# Fitting a nanobody to a charged helical surface

A helical surface that mixes glutamates and lysines with leucines and isoleucines poses an awkward chemical problem. A binder can gain by covering the greasy side chains, but it risks stripping water from the charges beside them. That was the problem at this site on a bacterial DUF305 domain-containing protein.

Target sequence: MKARNTLFAVLMLSLPAISAEHSEMKMTDMSTSASSQEYMAGMKDMHDKMMAAVNESDPDKAFAKGMVAHHEGAIAMAETELKYGKVPKMRKLAQDIIKAQKGEIEQMNKWLDSQK

Starting nanobody (VHH): QVQLVESGGGLVQPGGSLRLSCAASGRNLLDDDNPLLAWFRQAPGQGLEAVATIFGVIGRTYYADSVKGRFTISRDNSKNTLYLQMNSLRAEDTAVYYCAAGNLALRRYDYWGQGTLVTVSS

This is the structural model for those sequences.
Amino acid sequence: MKARNTLFAVLMLSLPAISAEHSEMKMTDMSTSASSQEYMAGMKDMHDKMMAAVNESDPDKAFAKGMVAHHEGAIAMAETELKYGKVPKMRKLAQDIIKAQKGEIEQMNKWLDSQK
Amino acid sequence: QVQLVESGGGLVQPGGSLRLSCAASGRNLLDDDNPLLAWFRQAPGQGLEAVATIFGVIGRTYYADSVKGRFTISRDNSKNTLYLQMNSLRAEDTAVYYCAAGNLALRRYDYWGQGTLVTVSS
Repeated sequence: MKARNTLFAVLMLSLPAISAEHSEMKMTDMSTSASSQEYMAGMKDMHDKMMAAVNESDPDKAFAKGMVAHHEGAIAMAETELKYGKVPKMRKLAQDIIKAQKGEIEQMNKWLDSQK
Repeated sequence: QVQLVESGGGLVQPGGSLRLSCAASGRNLLDDDNPLLAWFRQAPGQGLEAVATIFGVIGRTYYADSVKGRFTISRDNSKNTLYLQMNSLRAEDTAVYYCAAGNLALRRYDYWGQGTLVTVSS
């Protein structure tokens, strides 16, 4: 079970069938907090970039481009945690994630630059 | 010790553009894993207003509604400089503009510039 503050998924499971508009929850209607909106925006951006990366025909370049996008999304989540989160253990983990994945992004981008 | 110095302010007509710069010296902003950078402004007789923020390693941005689509915050890590591009300026943009730097993990701005005046008038 995930963090108990993930109310979003629980609310979607409990709605009865009514109308198409009532059963379709818009991002702003489902959001109970600013952090939820920021998490969702970061995930959308990550998804779009990762999907674009699969168009690369060289599998090593596709991996590097896709994983850079993935890591930027993970960093965005960690930064949203640092902005809104209150639990010291989770905030420390967020800082560690940022530091580690920043280094991996630099490595992959350096390699990509060398392939031009 | 970090020092922030704004430049680029001045007198401009409505509809005009200005680019503000904020040069940081001392401990540079590039070494921070959790940067929090912003432009604030203060019009005569008003409180401080956060105008634009750029935060985190990714450089995500936030804008006050009053400036969205007209102002762009950016940074150049190699020059340790923060920018504010201001387009389509209006009289209500007249203010002293301050750059501020801090740490996202601490959620505060520890360093402030002395400000640069922007006047938008005919």

All structures here were modeled, so every binding effect is a prediction rather than a measurement. Numbering runs sequentially along each chain and follows no antibody scheme.

All three of the nanobody's binding loops, CDR1 to CDR3, touched the target at the start. A script chose the mutations, making each mutant from the incumbent, the best design up to that point.

## 1. Positions 30 and 58

With phenylalanine in place of both Leu30 and Ile58, the nanobody was predicted to bind more tightly, and this mutant became the incumbent. Position 30 in CDR1 made no lasting contact either way. In CDR2, Phe58 kept isoleucine's packing against target Glu72 and Ile75 and also reached Ile105. The ring's longer reach was a plausible source of the gain, though the mutations were not separated.

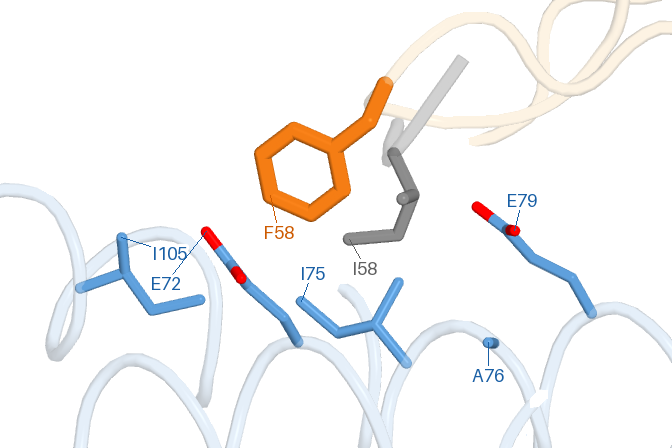
Phenylalanine (orange) in place of Ile58 (gray), with target residues including Glu72, Ile75 and Ile105 in blue. These views use one predicted model apiece and draw its polar contacts as dashes; the discussion ignores those that don't recur across predictions.

## 2. Position 103

Aspartate in place of Asn103 left predicted binding about the same. Neither side chain at this CDR3 position held on to the target. The nanobody shifted and its Asp31 gained a backbone hydrogen bond to target Lys102, but this brought no clear advantage, and the incumbent stayed.

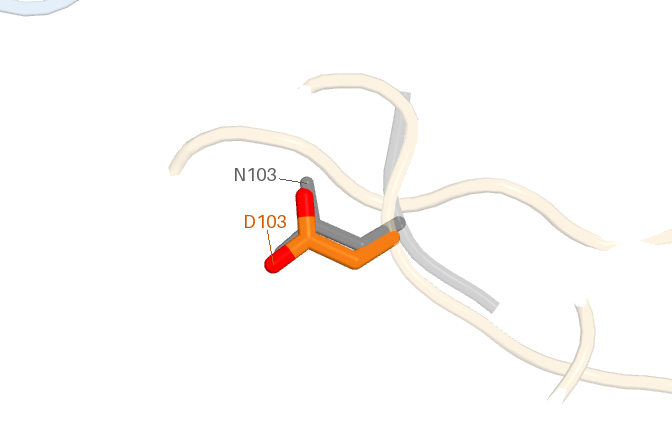
Aspartate in place of Asn103, with no target residue near enough to draw.

## 3. Positions 34, 103 and 110

Phenylalanine in place of Asn34, aspartate in place of Asn103 and glutamate in place of Asp110 gave a better predicted binder. All three were carried forward.

In CDR1, Asn34 had only grazed target Leu82, Gln95 and Ile98. In a shifted pose, Phe34 rested against all three and Lys99, suggesting that the ring covered a partly greasy patch that a small amide could not. The two CDR3 positions made no steady contact. Binder Asp31 again gained its backbone bond to target Lys102, which had not been enough to help the previous mutant.

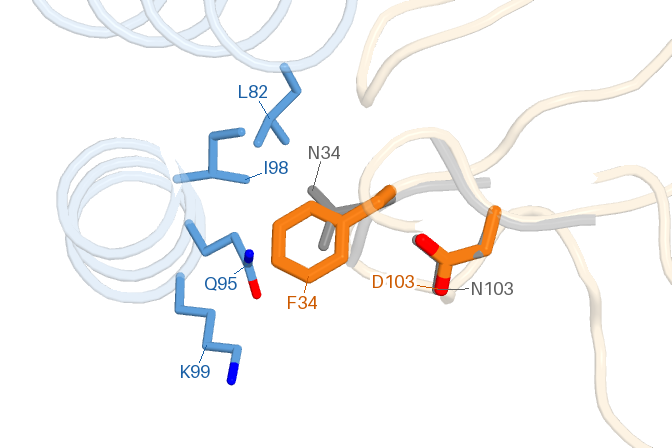
Phenylalanine in place of Asn34 and aspartate in place of Asn103, with target Leu82, Gln95, Ile98 and Lys99.

## 4. Positions 31 and 32

Glutamate in place of both Asp31 and Asp32 made no appreciable difference to predicted binding, and neither mutation was kept. The backbone hydrogen bond to target Lys102 passed from CDR1 position 31 to 32, leaving the other residue in faint contact. One interaction had apparently been traded for its equivalent.

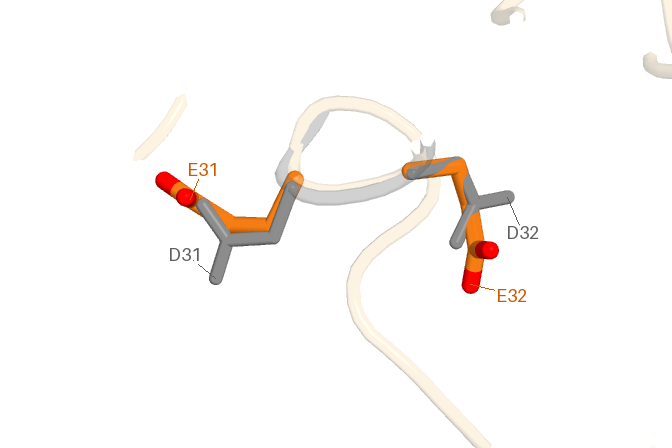
Glutamate in place of Asp31 and Asp32, with no target residue within drawing range.

## 5. Positions 60 and 107

A mutant with lysine in place of Arg60 and glycine in place of Arg107 was predicted to bind far more weakly and was dropped.

Arg60 in CDR2 had formed salt bridges with target Glu38 and Glu79, packed against Ala76, and hydrogen-bonded to Thr80 and the Ala76 backbone. Lysine held only Glu38. Arg107 in CDR3 had bonded to the target backbone at Leu82, Lys83 and Gly85. Glycine lost those bonds, although it also removed a positive charge near target Arg91. The pose moved, and binder Phe58 left target Ile105. Either mutation could have been costly.

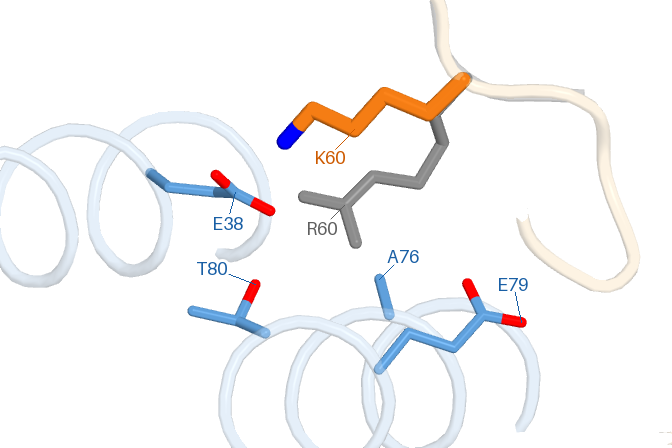
Lysine in place of Arg60, beside target Glu38, Ala76, Glu79 and Thr80.

## 6. Positions 34 and 58

Asparagine in place of Phe34, together with leucine in place of Phe58, made a poorer predicted binder. Asn34 merely brushed the patch the ring had covered. Leu58 kept target Glu72 and Ile75 but exchanged Ile105 for Ala76, and in the altered pose binder Val57 lost target Ile75. Reduced nonpolar packing probably explained the decline, and both rings stayed in the incumbent.

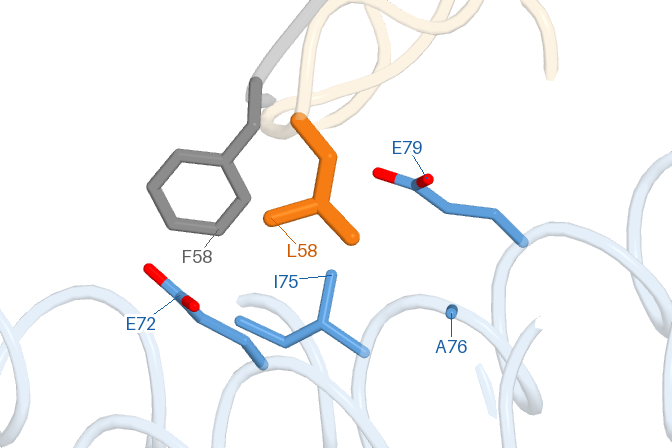
Leucine in place of Phe58 near target Glu72, Ile75 and Ala76, with the old binder laid onto the new pose.

## 7. Positions 33 and 55

With isoleucine in place of Asp33 and arginine in place of Phe55, the nanobody was a much poorer predicted binder, so the incumbent stood. Asp33 in CDR1 had packed against target Lys99 and formed a salt bridge with Lys102, while Phe55 in CDR2 had lightly touched target Glu38 and Lys83. The mutant could not be placed reliably. Isoleucine cannot form a salt bridge, but its share of the damage was unknown.

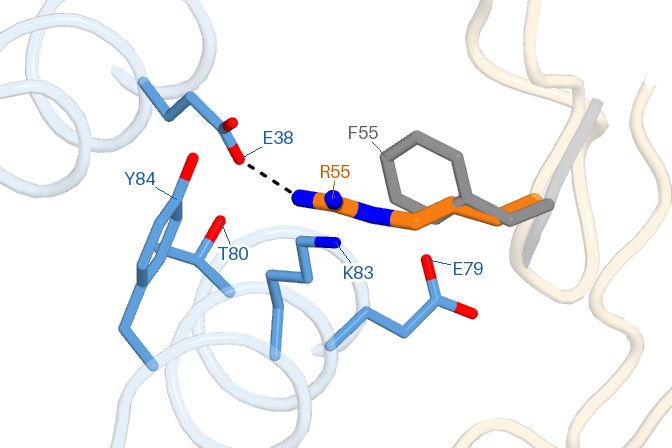
Arginine in place of Phe55, with target residues including Glu38, Lys83 and Tyr84.

## 8. Positions 32, 33 and 104

Serine in place of Asp32, isoleucine in place of Asp33 and isoleucine in place of Leu104 yielded a mutant predicted to bind much more weakly. It had no dependable pose and was discarded. CDR1 had lost two negative charges near target Lys102. In CDR3, Leu104 had nestled against target Glu79, Leu82 and Lys83, a fit that isoleucine's different branching may also have disturbed.

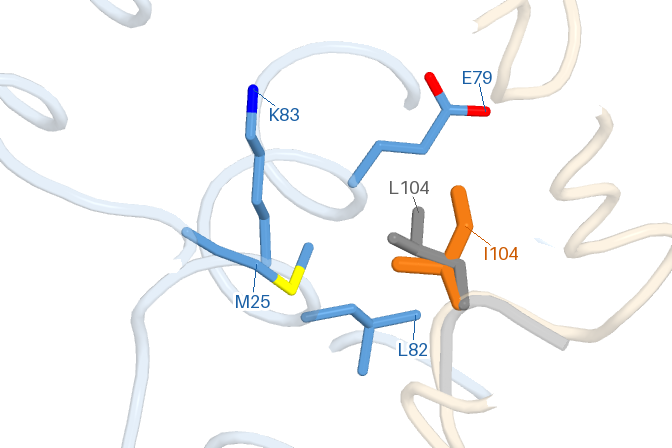
Isoleucine in place of Leu104, laid onto the earlier pose near target Glu79, Leu82 and Lys83.

## 9. Positions 33, 56 and 107

This mutant carried asparagine in place of Asp33, lysine in place of Gly56 and lysine in place of Arg107. It was a far poorer predicted binder and was set aside.

With no trustworthy pose, only the old contacts offered clues. Asparagine removed the charge that had paired with target Lys102. Lys56 added bulk to CDR2 where glycine had skimmed target Glu79, and Lys107 lacked the branched head with which arginine could reach several target backbone groups.

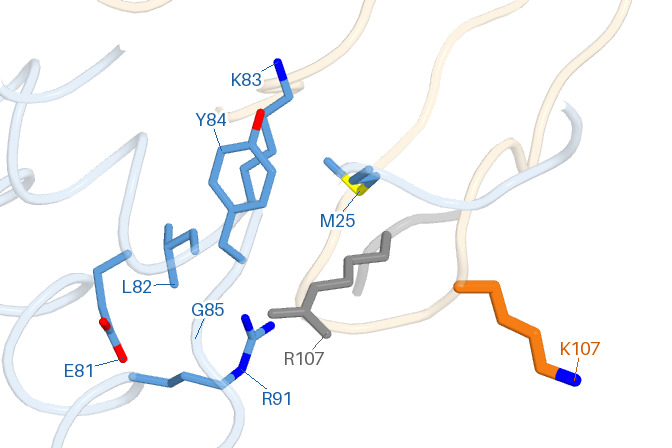
Lysine in place of Arg107, laid onto the earlier pose near target Leu82, Lys83, Gly85 and Arg91.

## 10. Position 57

Given lysine in place of Val57, the nanobody was predicted to bind far more weakly. This CDR2 valine had sat against target Ile75 and Lys102 while its backbone bonded to Glu79. No reliable pose emerged for the mutant, but a long cation would plausibly fit badly between a hydrophobic side chain and another lysine. Valine was retained.

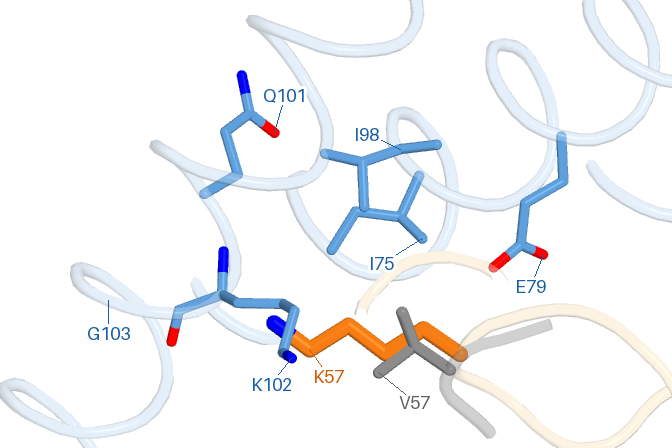
Lysine in place of Val57, laid onto the earlier pose near target Ile75, Glu79 and Lys102.

## 11. Position 62

Aspartate in place of Tyr62 produced a better predicted binder, which took over as the incumbent. The CDR2 tyrosine had made no persistent contact. With the pose adjusted, Asp62 formed a salt bridge to target Lys83. It also lay near the like charge of target Glu38, but the attraction appeared to outweigh the repulsion.

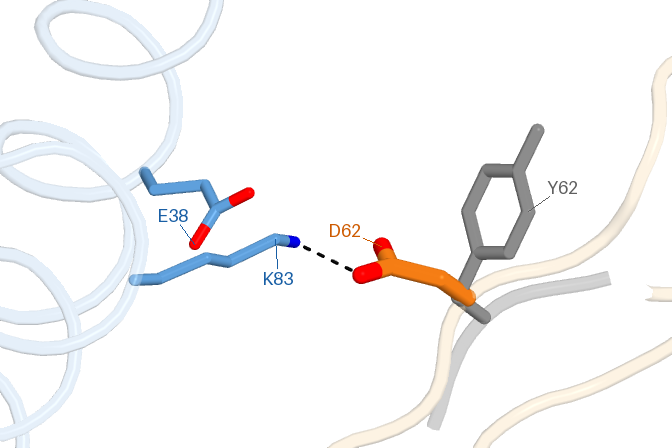
Aspartate in place of Tyr62, with target Glu38 and Lys83.

## 12. Positions 32 and 57

Combining serine in place of Asp32 with isoleucine in place of Val57 gave a mutant predicted to bind more weakly, and it was not kept. In the incumbent, Asp31 and Asp32 both made backbone hydrogen bonds to target Lys102. Both bonds vanished as the pose shifted, whereas Ile57 kept all of valine's contacts. That pointed toward CDR1, although the larger Ile57 could have contributed to the shift.

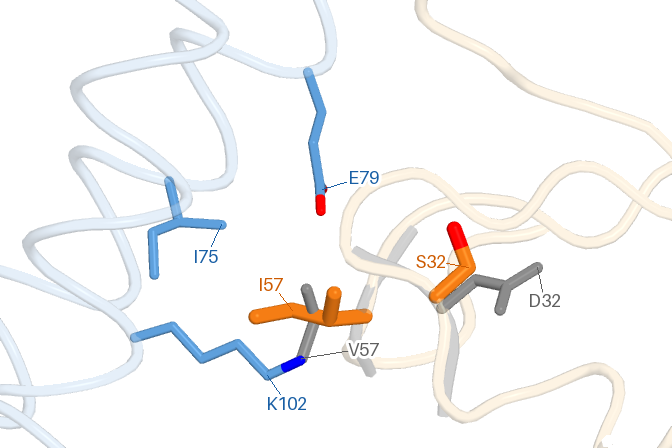
Isoleucine in place of Val57 and serine in place of Asp32, with target Ile75, Glu79 and Lys102 and the old binder laid onto the new pose.

## 13. Positions 58, 62 and 106

Leucine in place of Phe58, tyrosine in place of Asp62 and glutamate in place of Leu106 added up to a poorer predicted binder, leaving the incumbent unchanged. Leu58 again touched target Ala76 instead of Ile105, and Tyr62 gave up the salt bridge to target Lys83, undoing an earlier gain. Position 106 in CDR3 had no stable contact in either form, so the CDR2 losses seemed the likelier causes.

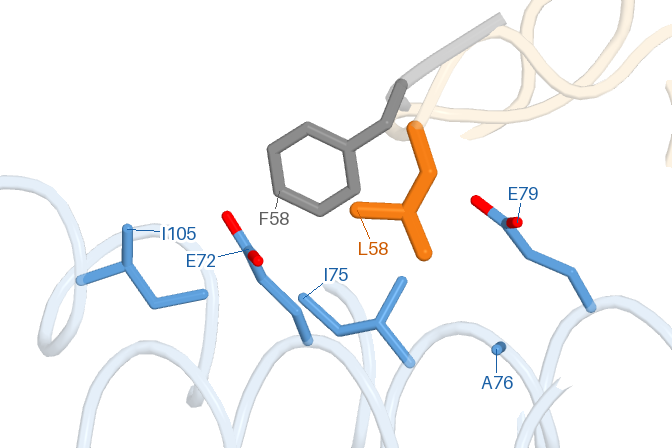
Leucine in place of Phe58, with target residues including Ile75, Ala76 and Ile105.

## 14. Positions 32, 56 and 58

With arginine in place of Asp32, tyrosine in place of Gly56 and threonine in place of Phe58, the mutant was predicted to bind much more weakly and was dropped. Its placement was too uncertain to show why. Arg32 may have repelled target Lys102, Tyr56 may have crowded target Glu79, and Thr58 offered less surface to cover target Ile75 and Ile105.

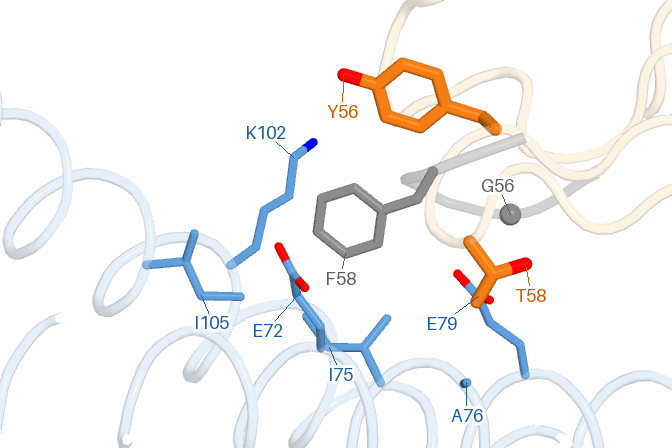
Threonine in place of Phe58 and tyrosine in place of Gly56, laid onto the earlier pose near target Ile75, Glu79 and Ile105.

## 15. Position 60

Lysine in place of Arg60, this time alone, made a poorer predicted binder. Lys60 packed and paired with target Glu79 but lost Glu38, Ala76 and Thr80, while binder Phe58 again lost target Ile105. Positive charge apparently could not replace arginine's broad array of hydrogen-bond donors, and Arg60 stayed. The steeper fall in mutant 5 suggested that Arg107 mattered too, though that mutant came from an earlier incumbent.

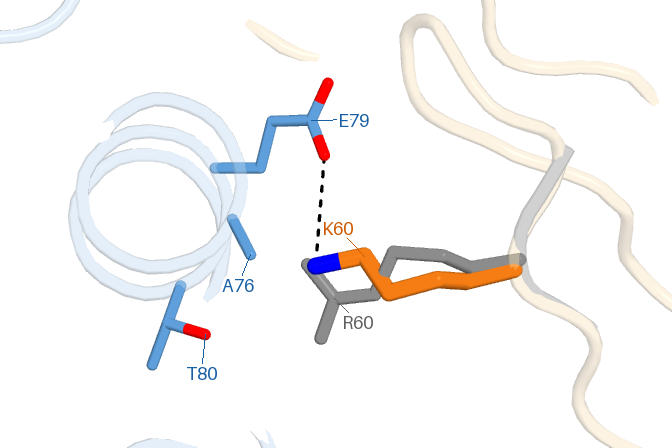
Lysine in place of Arg60 near target Ala76, Glu79 and Thr80, with the old binder laid onto the new pose.

## 16. Position 34

The mutant with glycine in place of Phe34 was predicted to bind more weakly and was passed over. Packing against target Leu82, Gln95, Ile98 and Lys99 disappeared, and the pose changed. This single mutation supported a role for the ring itself, in line with asparagine's sparse contacts, though glycine may also have loosened the loop.

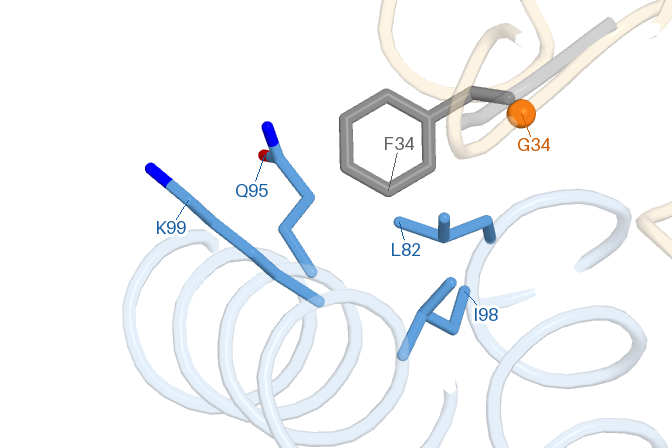
Glycine in place of Phe34, with target Leu82, Gln95, Ile98 and Lys99.

## 17. Position 33

Glutamine in place of Asp33 resulted in a poorer predicted binder, and the incumbent held. Gln33 still lay against target Lys99, but the salt bridge to Lys102 was gone, as was binder Asp31's backbone bond to that lysine. Every mutant with a neutral residue at position 33 had fared worse, and this isolated case gave the clearest sign that the charge mattered.

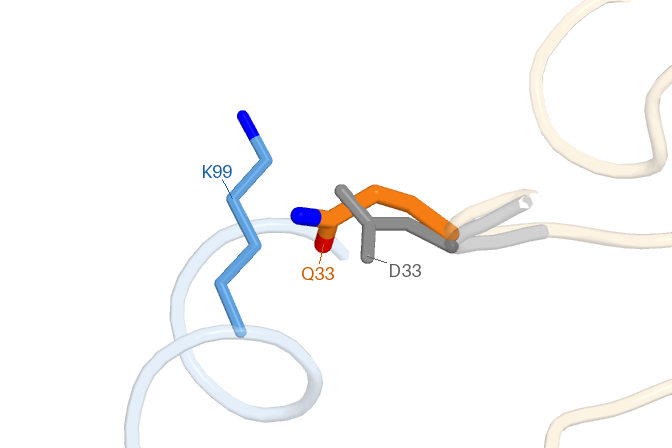
Glutamine in place of Asp33 beside target Lys99, with the old binder laid onto the new pose.

## What this target wants from a binder

The best design was mutant 11, predicted to bind far more tightly than the starting nanobody, with a confidently modeled interface. It carried phenylalanine in place of Leu30, Asn34 and Ile58, aspartate in place of Tyr62 and Asn103, and glutamate in place of Asp110.

Final sequence: QVQLVESGGGLVQPGGSLRLSCAASGRNLFDDDFPLLAWFRQAPGQGLEAVATIFGVFGRTDYADSVKGRFTISRDNSKNTLYLQMNSLRAEDTAVYYCAAGDLALRRYEYWGQGTLVTVSS

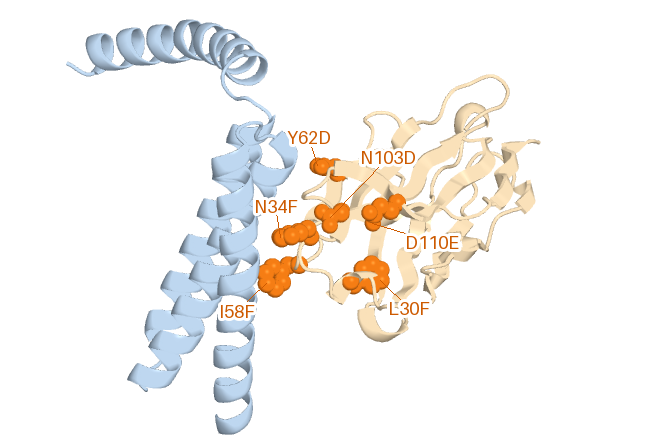
The final complex, with the target in pale blue, the binder in pale orange and side chains that differ from the start as orange spheres.

The predictions favored aromatic cover for two patches: binder Phe34 over target Leu82 and Ile98, and binder Phe58 over target Ile75 and Ile105, although position 58 was never changed alone. Compact, nonpolar Val57 suited its spot against target Ile75 and Lys102, and binder Leu104 and Ala105 added packing from CDR3. The mutations at binder positions 30, 103 and 110 showed no benefit that could be called their own.

Around that packing, the models preferred specific polar partners. Binder Asp33 paired with target Lys102, supported by backbone bonds from binder Asp31 and Asp32, and binder Asp62 paired with target Lys83. Binder Arg60 spanned target Glu38 and Glu79, while binder Arg107 held the target backbone at the end of a helix.

The clearest changes to avoid, by these predictions, were neutralizing binder position 33, removing the ring at 34, and putting lysine at 57 or 60. Bulk at 56, smaller side chains at 58 and replacements for Arg107 also looked unfavorable, though they were tried only alongside other mutations.